Biochemist: Which surface does this nanobody cover on its target, a bacterial microcompartment domain-containing protein from Eubacteriales?

The target: MKIELINGVSRGTLEIIARKISDRTITDRILQNEFTAVGLCQGDIVSMLVASDIAEKTSDVVVSEISGVCPQHITCLGIFGDVTSVEASLAVIESRLNKK

The starting nanobody: QVQLVESGGGLVQPGGSLRLSCAASGFGDGEFAEYNLGWFRQAPGQGLEAVAAISAFRGRTYYADSVKGRFTISRDNSKNTLYLQMNSLRAEDTAVYYCAAKRPSRDPLSLDYDYWGQGTLVTVSS

The predicted pose of the binder on its target:
Amino acid sequence: MKIELINGVSRGTLEIIARKISDRTITDRILQNEFTAVGLCQGDIVSMLVASDIAEKTSDVVVSEISGVCPQHITCLGIFGDVTSVEASLAVIESRLNKK
Amino acid sequence: QVQLVESGGGLVQPGGSLRLSCAASGFGDGEFAEYNLGWFRQAPGQGLEAVAAISAFRGRTYYADSVKGRFTISRDNSKNTLYLQMNSLRAEDTAVYYCAAKRPSRDPLSLDYDYWGQGTLVTVSS
């Protein structure tokens, strides 16, 4: 799976992400600049659901699917929070679901 | 039973250098790589303070302002070892240095580590 961290995410990028999230509560928080970092995971749906659960259990982050027109078994997970919280979640995701 | 053992402490002159090592044992295969690691220090009569931390996530590093540019934290997951390279040492760096490990959490420089070593003394003196 593909794993990336964006610290200090740009406004234009936040707006792209917000348009791809169906949960209005989350998109409102994103667009109000509540989060300073974004973790991105892309892979098969089962792996992304496991990654989502890991992220929420590891640190104080908000998670959401980022929808796209991808092959049906591939999806993107967004992980939102401050940089050290997002980093902690990504560390556990990478260790458990990616090669280390 | 996880154990952390520091080594490399000693007496050094101001401006000198020292390299600390922390050998970890008791972690399962690949488990050490999953931990955030840190160096902490305690000078005589002072509280414990964070010096540096290194994340399990791609080895991201964090430093106290007092050591930035002088100290370098690193890890070798194949050897289950944490390092601290200390350069341009000053008298105020005199302390017992501890290594520590915890599962990843929000603040790598916080004192909430789960495993701690016994410490190694670093004395910086003329």
């Amino acid at each position: 799976m593909k794993i990336e961290l964006i610290n200090g995410v740009s406004r234009g990028t936040l707006e792209i992400i917000a348009r791809k999230i169906s949960d209005r509560t989350i998109t409102d928080r994103i667009l109000q600049n509540e989060f300073t970092a974004v973790g991105l995971c892309q892979g098969d749906i089962v792996s992304m659901l496991v990654a989502s659960d890991i992220a929420e259990k590891t640190s104080d982050v908000v998670v959401s699917e980022i929808s796209g027109v991808c092959p049906q078994h591939i999806t993107c997970l967004g992980i939102f929070g401050d940089v050290t919280s997002v980093e902690a979640s990504l560390a556990v995701i990478e260790s458990r679901l990616n090669k280390k | 039973q996880v154990q952390l053992v520091e080594s490399g402490g000693g007496l050094v002159q101001p401006g000198g250098s020292l390299r600390l090592s922390c050998a970890a044992s008791g972690f399962g295969d690949g488990e050490f790589a999953e931990y955030n690691l840190g160096w902490f220090r305690q000078a005589p009569g002072q509280g414990l303070e964070a010096v540096a931390a290194i994340s399990a996530f791609r080895g991201r590093t964090y430093y106290a302002d007092s050591v930035k540019g002088r100290f370098t934290i690193s890890r070798d997951n194949s050897k289950n070892t944490l390092y601290l390279q200390m350069n341009s040492l000053r008298a105020e760096d005199t302390a017992v240095y501890y290594c520590a490990a915890k599962r990843p959490s929000r603040d790598p420089l916080s004192l909430d580590y789960d495993y701690w070593g016994q410490g190694t003394l670093v004395t910086v003196s003329s």

Structural biologist: It covers a helix near the C-terminus and the neighbouring N-terminal strand. All the structures and binding outcomes here are computed, not measured. Numbering runs sequentially along each chain, without an antibody scheme.

Biochemist: Binder E31, in CDR1, has no stable target contact. Would E31->M change binding?

Structural biologist: Yes, it is predicted to weaken. The mutant has no reliable placement, so contacts cannot explain why. The starting nanobody remains our template, the best design so far, on which each mutant is built.

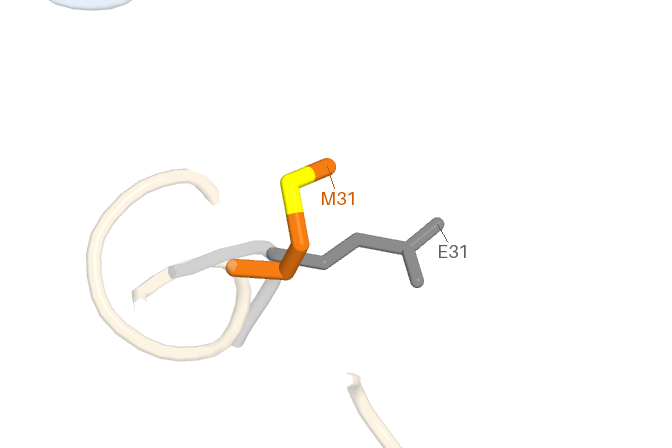
E31->M has no target residue near enough to draw; close-ups show old side chains in gray, new ones in orange and target residues in blue. Here and below, any dashes link polar atoms that lie close in one sampled model; the discussion ignores those that don't recur across predictions.

Biochemist: In CDR3, R106 rests against target S85, and its backbone hydrogen-bonds to T84. R106->D together with E31->M: keep or toss?

Structural biologist: Toss; predicted binding worsens, and the new contacts are uncertain. Since E31->M hurts alone, this says little about aspartate at 106.

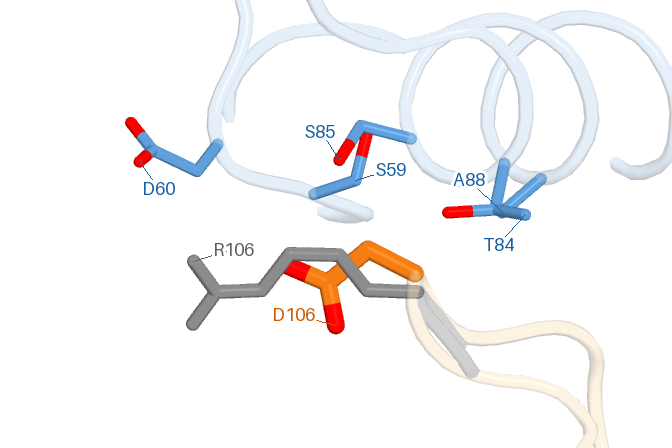
R106->D is shown with target S59, D60, T84, S85 and A88.

Biochemist: In CDR2, F57 nestles among target I3, L5, E87, L90, A91 and E94, while CDR3's S105 grazes target T84 and A88. True or false: F57->N with S105->Y strengthens binding.

Structural biologist: False; modelled binding weakens, with no dependable pose. Polar asparagine probably suits the hydrophobic patch between strand and helix poorly, though either mutation could be responsible.

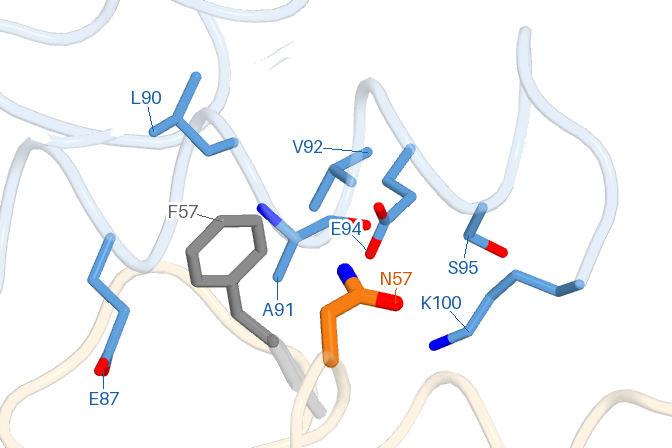
F57->N is overlaid on the template's pose beside target E87, L90, A91 and E94.

Biochemist: Would S105->A, at that glancing contact with target T84 and A88, make any difference?

Structural biologist: No, essentially none is predicted. Alanine brushes the same residues, although binder R106 stops resting on target S85. The serine hydroxyl seems dispensable, but the template stays as it is.

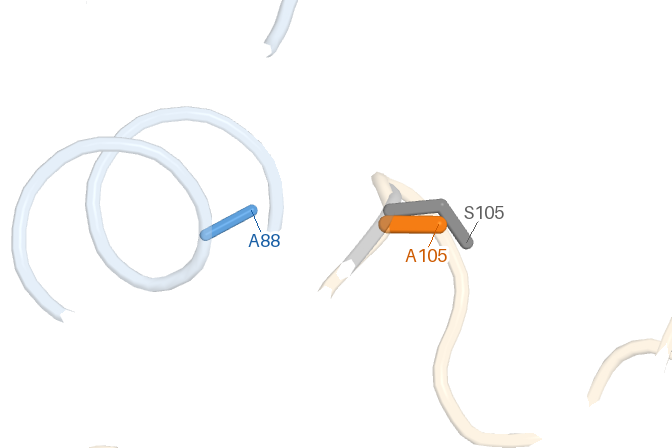
S105->A is shown beside target A88.

Biochemist: In CDR2, S55 hydrogen-bonds to target E87, while binder R106 meets target T84 and S85. Keep or toss S55->R with R106->Y?

Structural biologist: Toss; binding is expected to worsen. The pose is unresolved, so crowding by the long arginine or the rigid ring is only a guess.

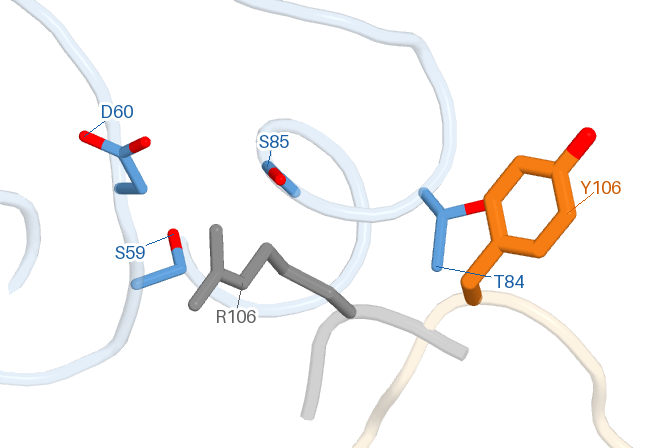
R106->Y appears with target S59, D60, T84 and S85.

Biochemist: Binder F57 covers the hydrophobic patch, and CDR3's P104 lies against target A88 and A91. True or false: F57->Y with P104->I improves binding.

Structural biologist: False; computed binding is weaker, with no trustworthy placement. Burying a hydroxyl may be costly, or losing proline may loosen the loop.

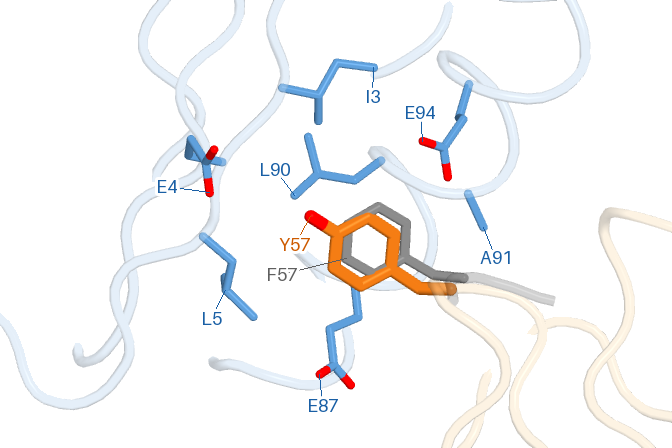
F57->Y is shown among target I3, L5, E87, L90, A91 and E94.

Biochemist: Would binding differ with F57->I on that patch, plus S105->L where serine skims target T84 and A88?

Structural biologist: Yes, it weakens in the prediction, and the contacts are unclear. Isoleucine may cover less than a flat ring, and leucine may be too large for its site.

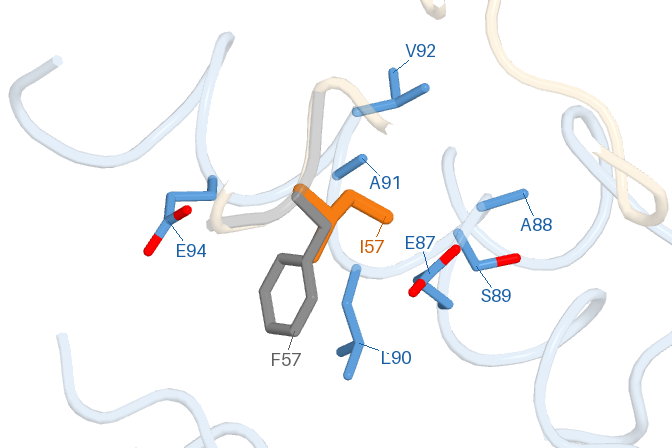
F57->I is overlaid on the template's pose near target E87, L90, A91 and E94.

Biochemist: Binder S55 hydrogen-bonds to target E87. In the same loop, R60 lies against target L5 and forms a salt bridge with E87. S55->Y with R60->N: keep or toss?

Structural biologist: Toss; predicted binding falls. No clear pose emerges, but replacing these partners of the glutamate plausibly leaves its charge less well satisfied.

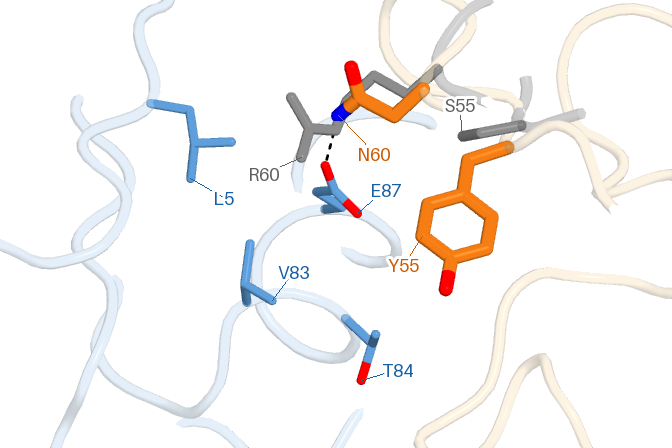
R60->N and S55->Y appear with target L5, V83, T84 and E87.

Biochemist: In CDR1, E34 touches and hydrogen-bonds to target S95. In CDR2, Y62 leans on target T84 and E87, hydrogen-bonding to the latter. True or false: E34->D with Y62->R strengthens binding.

Structural biologist: True, modelled binding improves, and this becomes the template. Binder D34 keeps the bond to target S95 and adds a salt bridge to K99. Binder R62 forms a salt bridge with target E87, which loses its bond to binder S55. Better charge pairing may explain the gain, but neither mutation is isolated.

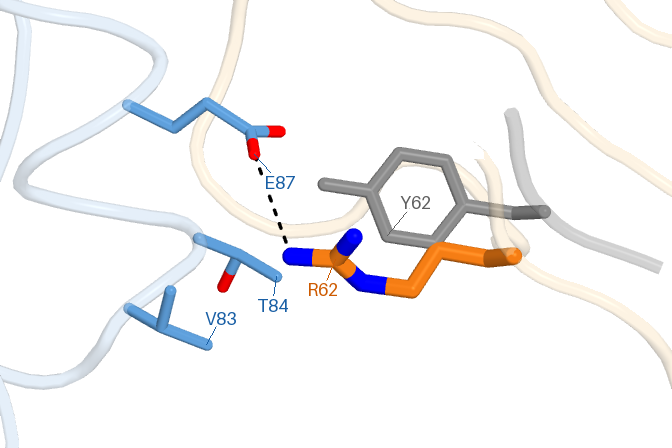
Y62->R is shown with target V83, T84 and E87.

Biochemist: Binder R106 still meets target T84 and S85. Would R106->D alone bind differently from this template?

Structural biologist: Yes, more strongly by prediction, so it is carried forward. D106 keeps the backbone bond to target T84, rests on S59, and hydrogen-bonds to S85 and the backbone of D60. Binder R62 also settles against target T84. A short hydrogen-bond acceptor seems to fit this polar niche.

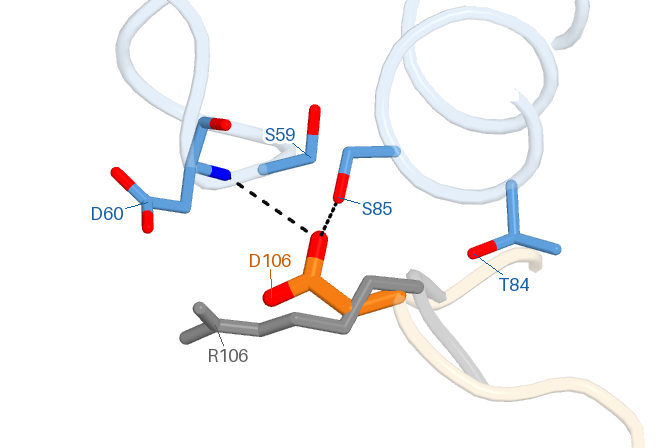
R106->D appears with target S59, D60, T84 and S85.

Biochemist: Binder R60 contacts target L5 and E87, and binder S105 just reaches target T84 and A88. Keep or toss R60->A with S105->I?

Structural biologist: Toss; computed binding is far worse, with no credible pose. The lost salt bridge to target E87, added bulk at 105, or both could be responsible.

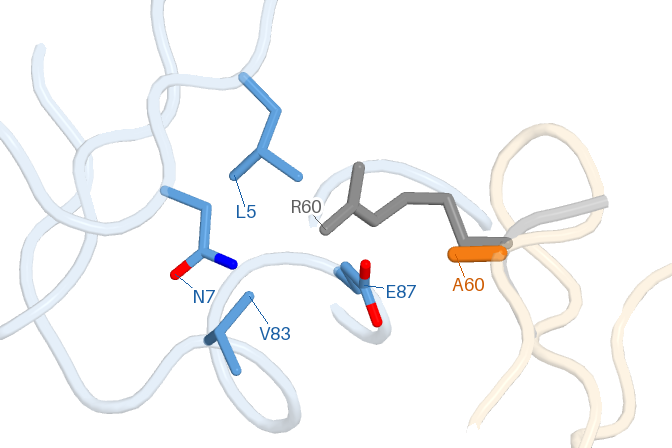
R60->A is shown with target L5, N7, V83 and E87.

Biochemist: Binder D34 hydrogen-bonds to target S95. In CDR2, R58 bonds to the backbone of target I3 and forms salt bridges with E4 and E94. True or false: D34->A with R58->G tightens binding.

Structural biologist: False; it is predicted to weaken. The nanobody shifts, bringing its A34 against target A88, its A33 against target A91, and its R103 into a hydrogen bond with target T58's backbone. Binder G58 makes no lasting contact, and R60 and R62 lose packing. Releasing the strand may outweigh the gains.

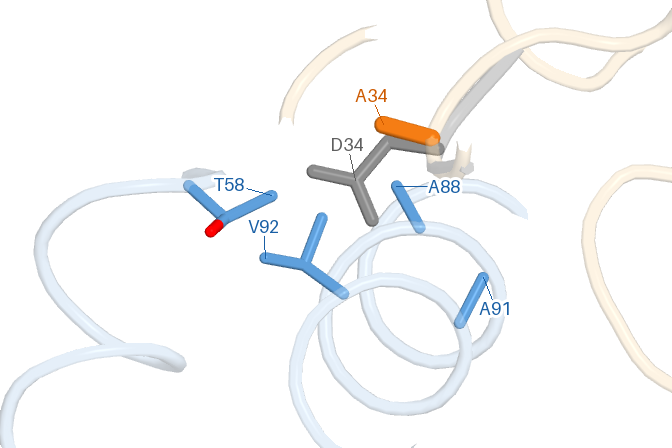
D34->A is shown near target T58, A88, A91 and V92, with the template overlaid on the new pose.

Biochemist: Binder D106 sits among target S59, D60, T84 and S85. Would D106->Y alter binding?

Structural biologist: Yes, it is expected to be far weaker. The placement is uncertain, but the ring is probably too large to reproduce aspartate's close hydrogen bonds.

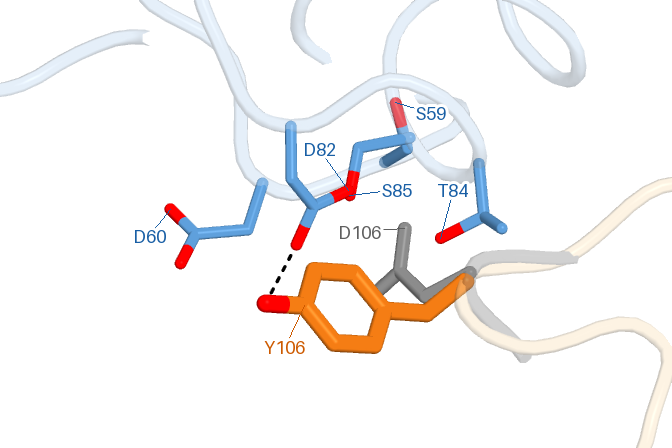
D106->Y appears with target S59, D60, D82, T84 and S85.

Biochemist: And D106->N, in the same niche: keep or toss?

Structural biologist: Either; predicted binding is about the same, and the template retains aspartate. Asparagine preserves the contacts with target S59, D60 and T84, though not the bond to S85. Size and hydrogen bonding apparently matter more than charge.

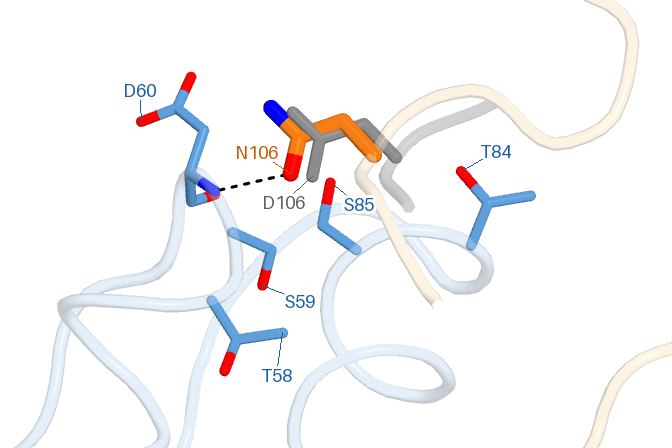
D106->N is shown with target T58, S59, D60, T84 and S85.

Biochemist: Binder S105 only grazes target T84 and A88. True or false: S105->Y alone strengthens binding.

Structural biologist: False; modelled binding is far weaker, without a reliable pose. Since alanine is tolerated and every mutant with bulk here does worse, space beside the helix is probably tight.

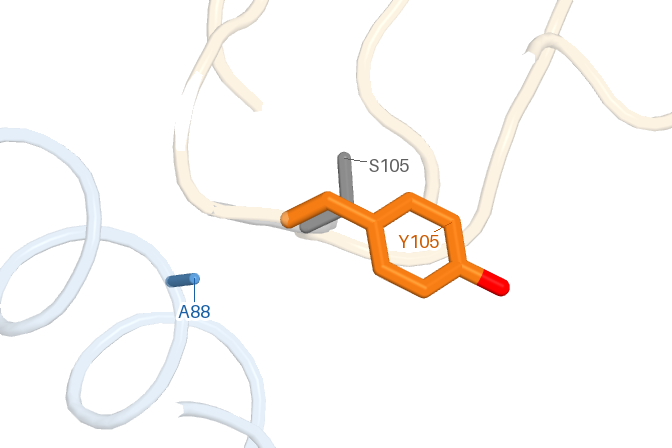
S105->Y appears beside target A88.

Biochemist: Binder E31 has no lasting partner, and D34 hydrogen-bonds to target S95. Would E31->M with D34->A change binding?

Structural biologist: Yes, it is predicted to be far stronger, making this the template. The pose shifts: binder M31 lies against target T58, while binder A34 skims target T58, A88 and V92. Binder A33 meets target V92, and binder R103 hydrogen-bonds to target T58's backbone. Binder R58 loses its salt bridge to target E94, and binder R60 loses its packing.

Both mutants carrying A34 shift, so a small side chain may let CDR1 settle where methionine becomes useful. Neither mutation is isolated on this template, but E31->M hurts the starting design, which suggests that context matters.

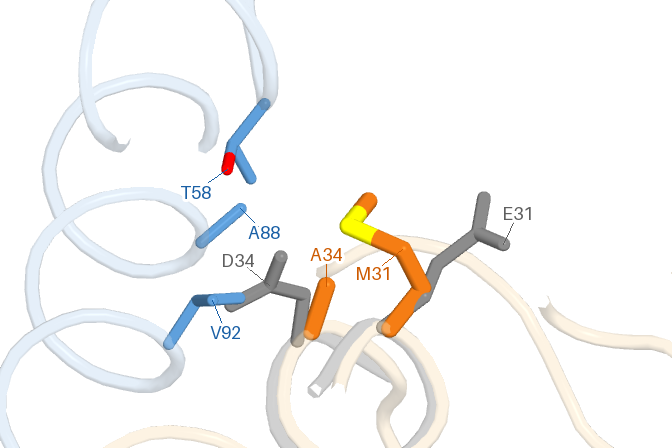
D34->A and E31->M are shown near target T58, A88 and V92, with the previous template overlaid on the new pose.

Biochemist: Binder P104 now rests against target T84, E87 and A88. P104->A: keep or toss?

Structural biologist: Toss; computed binding worsens. Alanine merely brushes target T84, although binder R58 regains its salt bridge with target E94. Proline's ring probably provides both packing and loop stiffness.

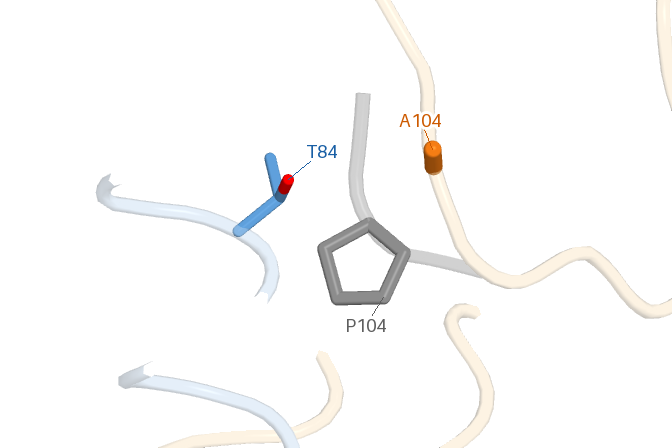
P104->A is shown beside target T84, with the template overlaid on the new pose.

Biochemist: Which design ranks highest overall?

Structural biologist: The one carrying E31->M, E34->A, Y62->R and R106->D relative to the start. It has a confidently modelled interface and far better predicted binding than the starting nanobody.

Its sequence: QVQLVESGGGLVQPGGSLRLSCAASGFGDGMFAAYNLGWFRQAPGQGLEAVAAISAFRGRTRYADSVKGRFTISRDNSKNTLYLQMNSLRAEDTAVYYCAAKRPSDDPLSLDYDYWGQGTLVTVSS

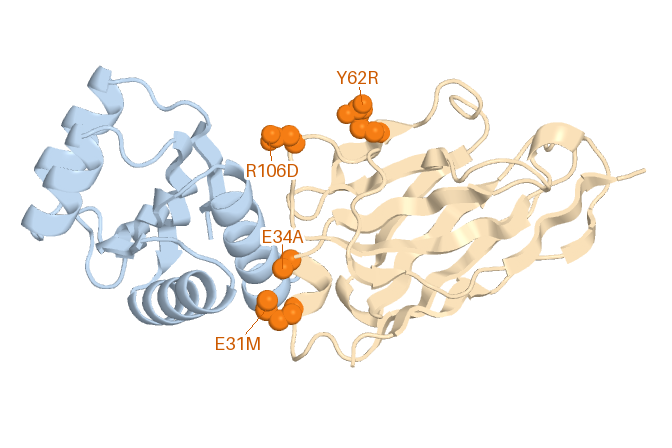
The final complex shows the target in pale blue and the binder in pale orange, with side chains that differ from the start as orange spheres.

Biochemist: So what does this target want from a binder?

Structural biologist: The predictions favor a nonpolar ring at binder 57, over target I3, L5, L90 and A91, and proline at binder 104, against the helix. Binder R58 holds the strand through target I3's backbone and E4, though the evidence for 57 and 58 comes from paired mutations. They also favor methionine at binder 31 together with alanine at 34, in a pose where binder M31 and R103 engage target T58 and binder A33 meets target V92.

A short polar residue, aspartate or asparagine, is favored at binder 106, while R62 has support only as part of a pair; neither position is among the final model's main contacts. The predictions argue against bulk at binder 105, tyrosine at 106 and losing P104, and less directly against enlarging S55 or replacing F57, R58 or R60.